A tyrosine on one of the target's helices is the landmark of this site, since side chains from both the first and second helices of the binder gather around it. The target is a bacterial CoA-binding domain protein, and the binder is a 63-residue helical minibinder. Every structure and effect described here comes from computational prediction, not from measurement.

Target sequence: MKNEKVVILGASDKSDRYSYKAMKMLEENGHEVILVHPTLESVEGKKVLHSLSDVKDSVDTLTMYVNPKISSTMKNEIVALRPKRVILNPGTENSELESVLKKAGISCEHACTLVLLTTDQF

Starting binder sequence: SRLKRELKRLERMIDAVLRKMRGPSAMIYKAHSIVFKAQDGDDDELRAGIGELKELLAIVRAQ

The landmark is target Tyr18, and the binder's second helix lies across it and the neighbouring loops. Each mutant is compared with the parent sequence, meaning the best design so far.

Consider p.Gln39Glu, in the second helix, where the glutamine rests against target Arg17. Predicted affinity holds steady. The glutamate keeps that contact and adds a salt bridge, but binder Lys4 now lies near Arg17, and their repulsion may offset the gain. Gln39 stays.

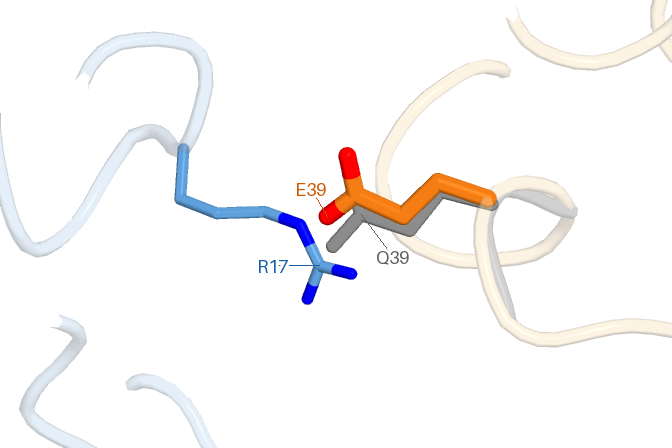
The p.Gln39Glu mutation beside Arg17, with the old side chain gray, the new one orange and the target in blue. Dashes in these pictures mark polar contacts in a single prediction; a bond that most other predictions lack is treated as absent in the text.

Binder Tyr29, on the same helix, lies against target Pro90 and Ala111 and hydrogen-bonds to Glu93. With p.Tyr29Trp, the modelled interaction gets weaker. Tryptophan preserves those contacts and also reaches target Asn89 and His110, so touching more does not guarantee a better fit. Its bulk may be awkward here.

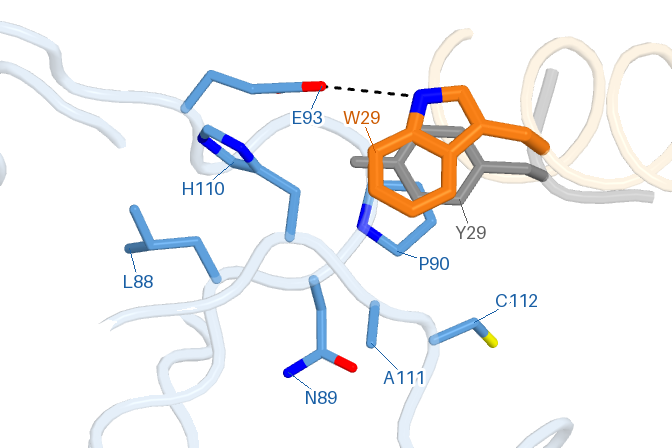
Position 29 in p.Tyr29Trp, with target Asn89, Pro90, Glu93, His110 and Ala111.

The mutant p.Ile28Ser+p.Ser33Arg replaces a second-helix isoleucine that grazes target Val115 and a serine that meets target Pro90. It comes out level in the prediction and is set aside. Ser28 makes no lasting contact, Arg33 keeps Pro90 and forms a salt bridge with target Glu93, and binder Phe36 gains contact with Tyr18. The mutations may cancel, or neither may matter much.

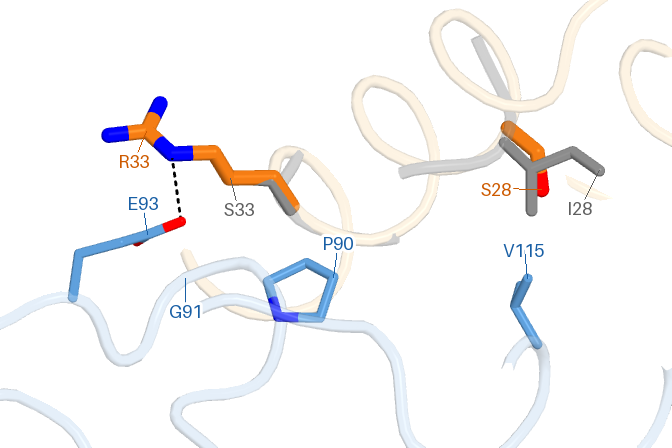
The p.Ile28Ser+p.Ser33Arg pair near target Pro90, Gly91, Glu93 and Val115.

In p.Tyr29Lys, a flexible, positive side chain replaces the ring that touches target Pro90, Ala111 and Glu93. Predicted affinity is essentially unchanged, and Tyr29 remains. Lysine lies along target Pro90 and Cys112, suggesting that its hydrocarbon stem can stand in for the ring.

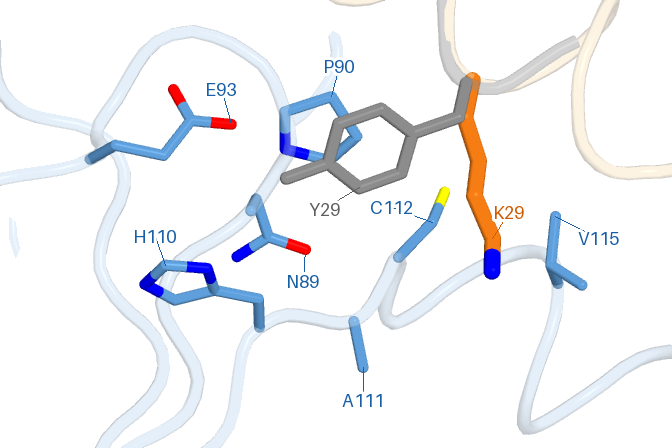
A view of p.Tyr29Lys among target Pro90, Glu93, Ala111 and Cys112.

The pair p.Arg19Ala+p.Ala48Lys alters the binder's first and third helices, at positions with no consistent target contact. This mutant comes out ahead in the prediction and becomes the parent sequence. Neither new residue engages the target, so the contacts do not explain the gain, and this comparison cannot separate the mutations.

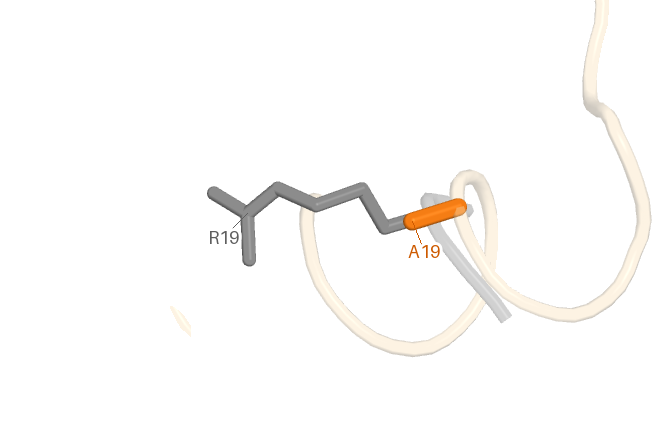
The p.Arg19Ala mutation, with no target residue near enough to draw.

In the middle of the second helix, p.His32Phe+p.Phe36Val changes a histidine touching target Tyr18 and Pro90 and a phenylalanine set against target Tyr65, Val66, Gly91 and Thr92. Predicted affinity falls sharply. The binder can no longer be placed reliably, so its new contacts are unknown. Valine may be too short to span the loops, or phenylalanine may lack a polarity needed at position 32.

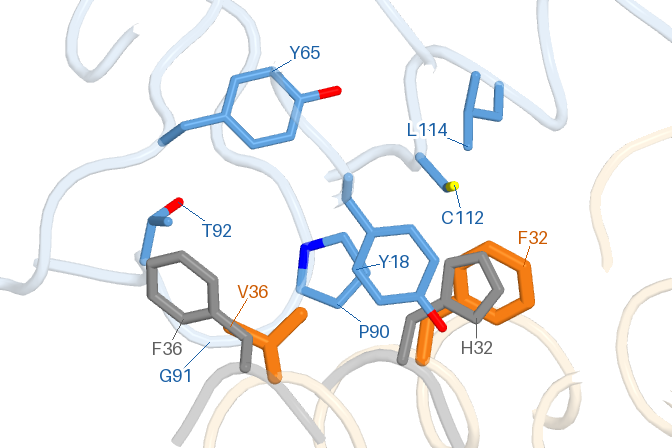
Both sites of p.His32Phe+p.Phe36Val, with target Tyr18, Tyr65, Pro90, Gly91 and Thr92.

The mutation p.Met27Tyr affects a second-helix residue that has no regular partner on the target. The modelled interaction gets stronger, and Tyr27 joins the parent sequence. The tyrosine finds no partner either, so any benefit is presumably indirect.

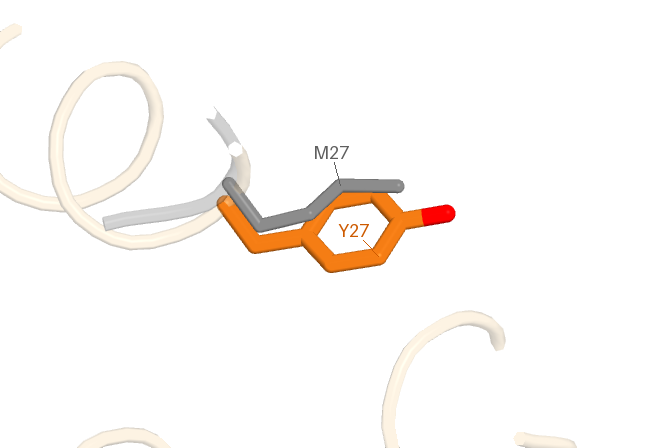
The p.Met27Tyr mutation, with no target residue within drawing range.

With p.Tyr29Phe, the ring against target Pro90 and Ala111 loses the hydroxyl that bonds to Glu93. The prediction is about even, so the mutation is not kept. Phenylalanine retains the packing and adds target Cys112, while binder Pro24 meets target Val115 and Thr119. The hydrogen bond appears dispensable.

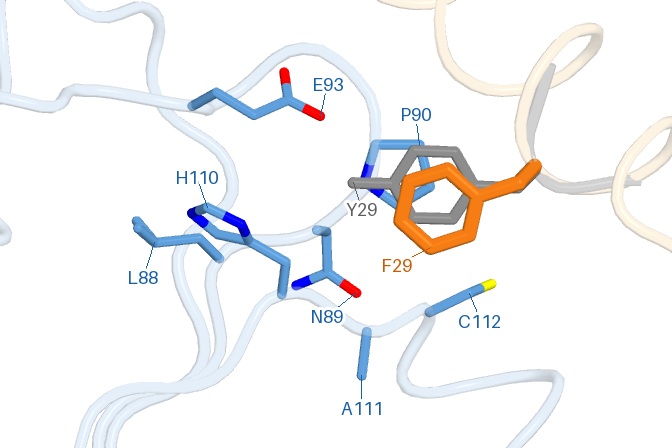
The rings of p.Tyr29Phe beside target Pro90, Glu93, Ala111 and Cys112.

Early in the second helix, Ser25 makes no sustained contact with the target. The mutation p.Ser25Glu is expected to enhance affinity and is carried forward. Glutamate reaches target Val115 and forms no salt bridge, so its length may matter more than its charge.

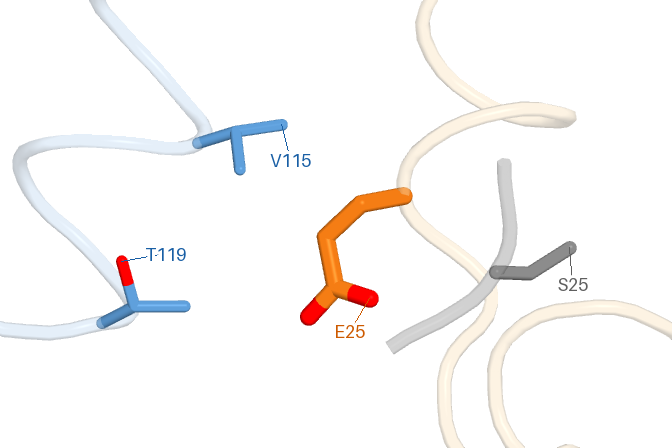
Position 25 in p.Ser25Glu, near target Val115 and Thr119.

The reversal p.Ala19Arg restores arginine where alanine sits clear of the target. Predicted affinity hardly moves, and Ala19 stays. Arginine again makes no stable contact. Since position 19 seems indifferent in this background, Lys48 is the likelier source of the earlier paired gain.

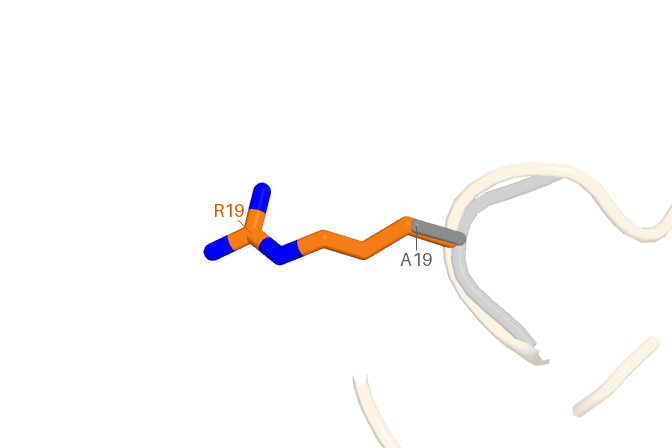
The p.Ala19Arg mutation, with no target residue close enough to show.

The mutant p.His32Trp+p.Ser33Leu enlarges neighbours that both touch target Pro90, with the histidine also meeting Tyr18. It comes out far behind in the prediction. No trustworthy binding arrangement emerges, perhaps because the larger side chains crowd the Pro90 loop. Both mutants that replace His32 fare badly, which points to that residue, although neither isolates it.

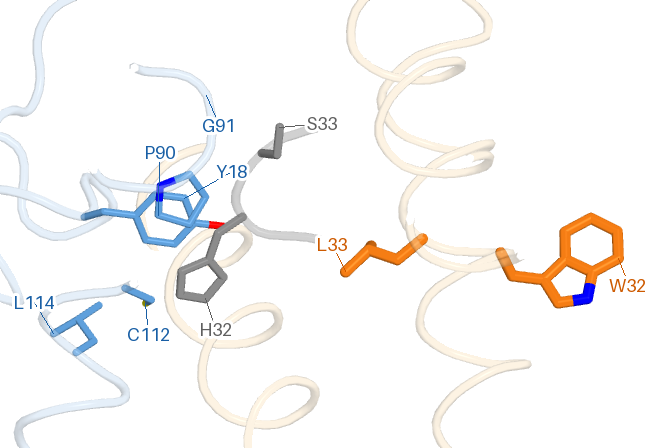
The p.His32Trp+p.Ser33Leu mutant laid onto the parent's pose, with target Tyr18, Pro90, Gly91, Cys112 and Leu114.

In the current parent sequence, Phe36 nestles against target Tyr65, Val66, Asn67, Gly91 and Thr92. Adding a hydroxyl through p.Phe36Tyr is expected to reduce affinity. Tyrosine hydrogen-bonds to the backbone of Tyr65, Val66 and Asn67, but loses the packing against Val66 and Asn67. Burying a polar group means stripping away its water, and the new bonds may not repay that cost.

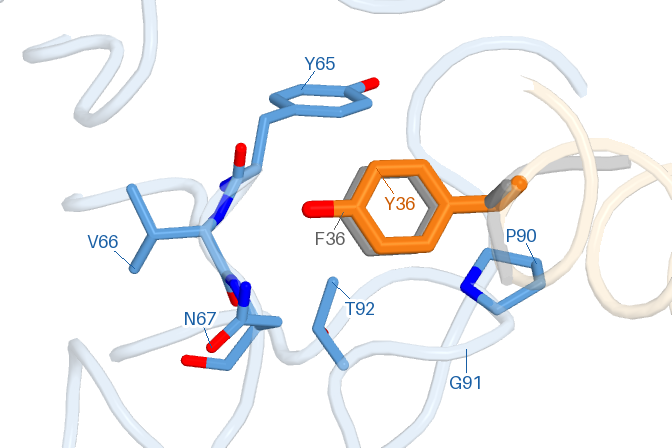
A view of p.Phe36Tyr with target Tyr65, Val66, Asn67, Gly91 and Thr92.

Next door, p.Val35Leu lengthens a side chain that leans on target Tyr18. Predicted affinity falls. Leucine still touches the tyrosine, while binder Glu11 stops packing against it. The compact valine probably fits the available space better.

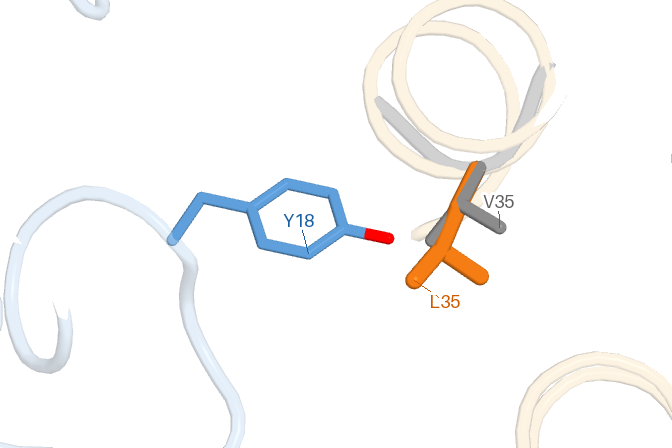
The p.Val35Leu mutation next to target Tyr18.

Binder Asp40, in the loop after the second helix, forms a salt bridge with target Arg17. With p.Asp40Tyr, the modelled interaction gets much weaker. Tyrosine lies against the arginine but cannot pair with its charge in the same way, which suggests that the salt bridge is an important anchor.

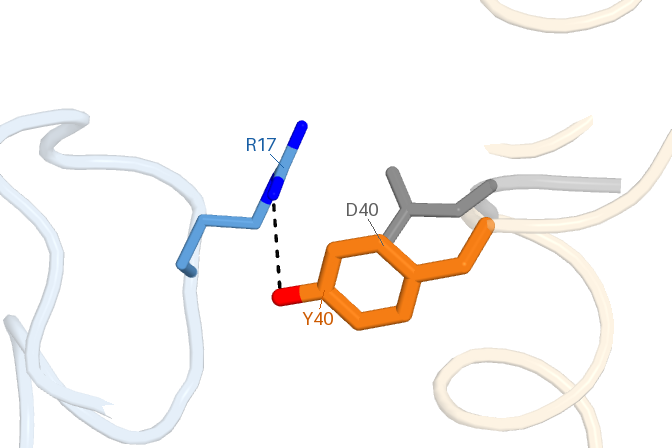
The p.Asp40Tyr mutation alongside target Arg17.

On the first helix, p.Lys8Arg replaces a lysine that touches target Asp16 and hydrogen-bonds to its backbone. No real change in affinity is predicted, and Lys8 is retained. Arginine keeps both interactions and adds a salt bridge to Asp16, possibly offset by its nearness to the positive target Arg17. Glu11 again loses its packing on Tyr18, so that loss alone may not explain the Leu35 result.

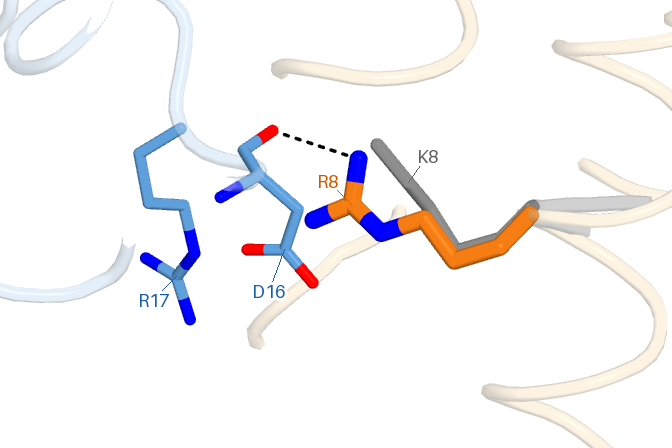
Position 8 in p.Lys8Arg, with target Asp16 and Arg17.

The mutation p.Glu25Gln removes the charge from the side chain resting on target Val115. The mutant ties with the parent sequence in the prediction, so Glu25 stays. Glutamine makes the same contact, supporting the idea that reach counts for more than charge here.

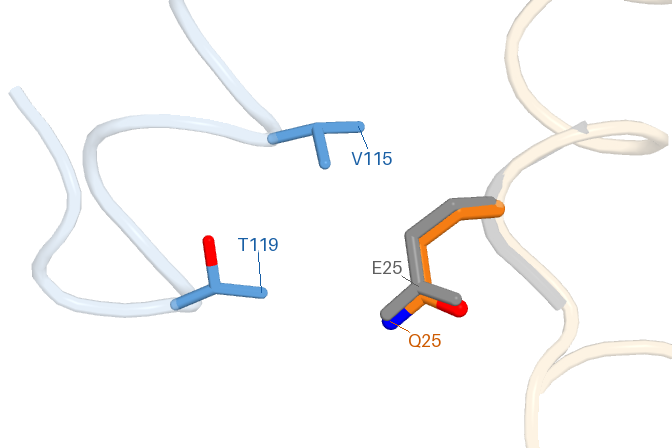
A view of p.Glu25Gln near target Val115 and Thr119.

In p.Tyr29Arg, arginine takes the place of the tyrosine contacting target Pro90, Ala111 and Glu93. The modelled interaction is about as strong as before, and Tyr29 is kept. Like lysine, arginine settles against Pro90 and Cys112, while binder Glu25 gains target Thr119 and binder His32 gains target Leu114. This position seems to accept a single ring or a flexible chain more readily than tryptophan's fused rings.

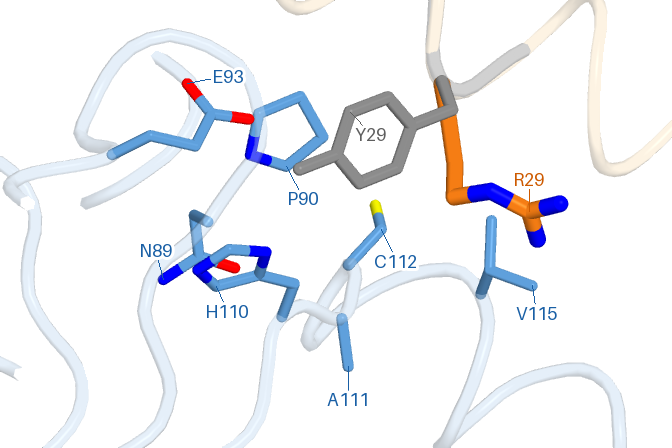
The p.Tyr29Arg mutation among target Pro90, Glu93, Ala111 and Cys112.

The best design overall is p.Arg19Ala+p.Ser25Glu+p.Met27Tyr+p.Ala48Lys. It comes out far ahead of the starting design in the prediction, with a confidently modelled interface.

Final binder sequence: SRLKRELKRLERMIDAVLAKMRGPEAYIYKAHSIVFKAQDGDDDELRKGIGELKELLAIVRAQ

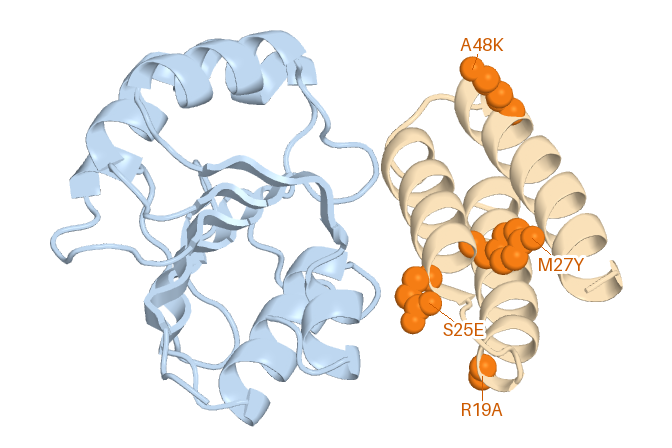
The whole final complex, with the target pale blue, the binder pale orange and side chains that differ from the start as orange spheres.

For this target, the predictions favor a binder whose second helix carries most of the interface. They prefer a nonpolar phenylalanine at position 36 against the target's Tyr65 and Gly91 loops, a compact valine at 35 against Tyr18, and a negatively charged aspartate at 40 facing Arg17. His32 and the small Ser33 are best preserved over target Pro90, though that evidence comes from paired mutations. From the first helix, lysine or arginine at 8 meets target Asp16, and the unvaried Glu11 hydrogen-bonds to Tyr18.

The predictions also favor glutamate or glutamine at 25 to reach target Val115, along with Tyr27 and probably Lys48 outside the contact surface. Position 29 tolerates tyrosine, phenylalanine, lysine or arginine. The changes to avoid are tryptophan at 29, leucine at 35, tyrosine at 36 or 40, bulky replacements at 32 and 33 together, and Phe32 combined with Val36. Extra salt bridges and hydrogen bonds bring no predicted gain in these mutants, so a new contact must be weighed against what it disturbs.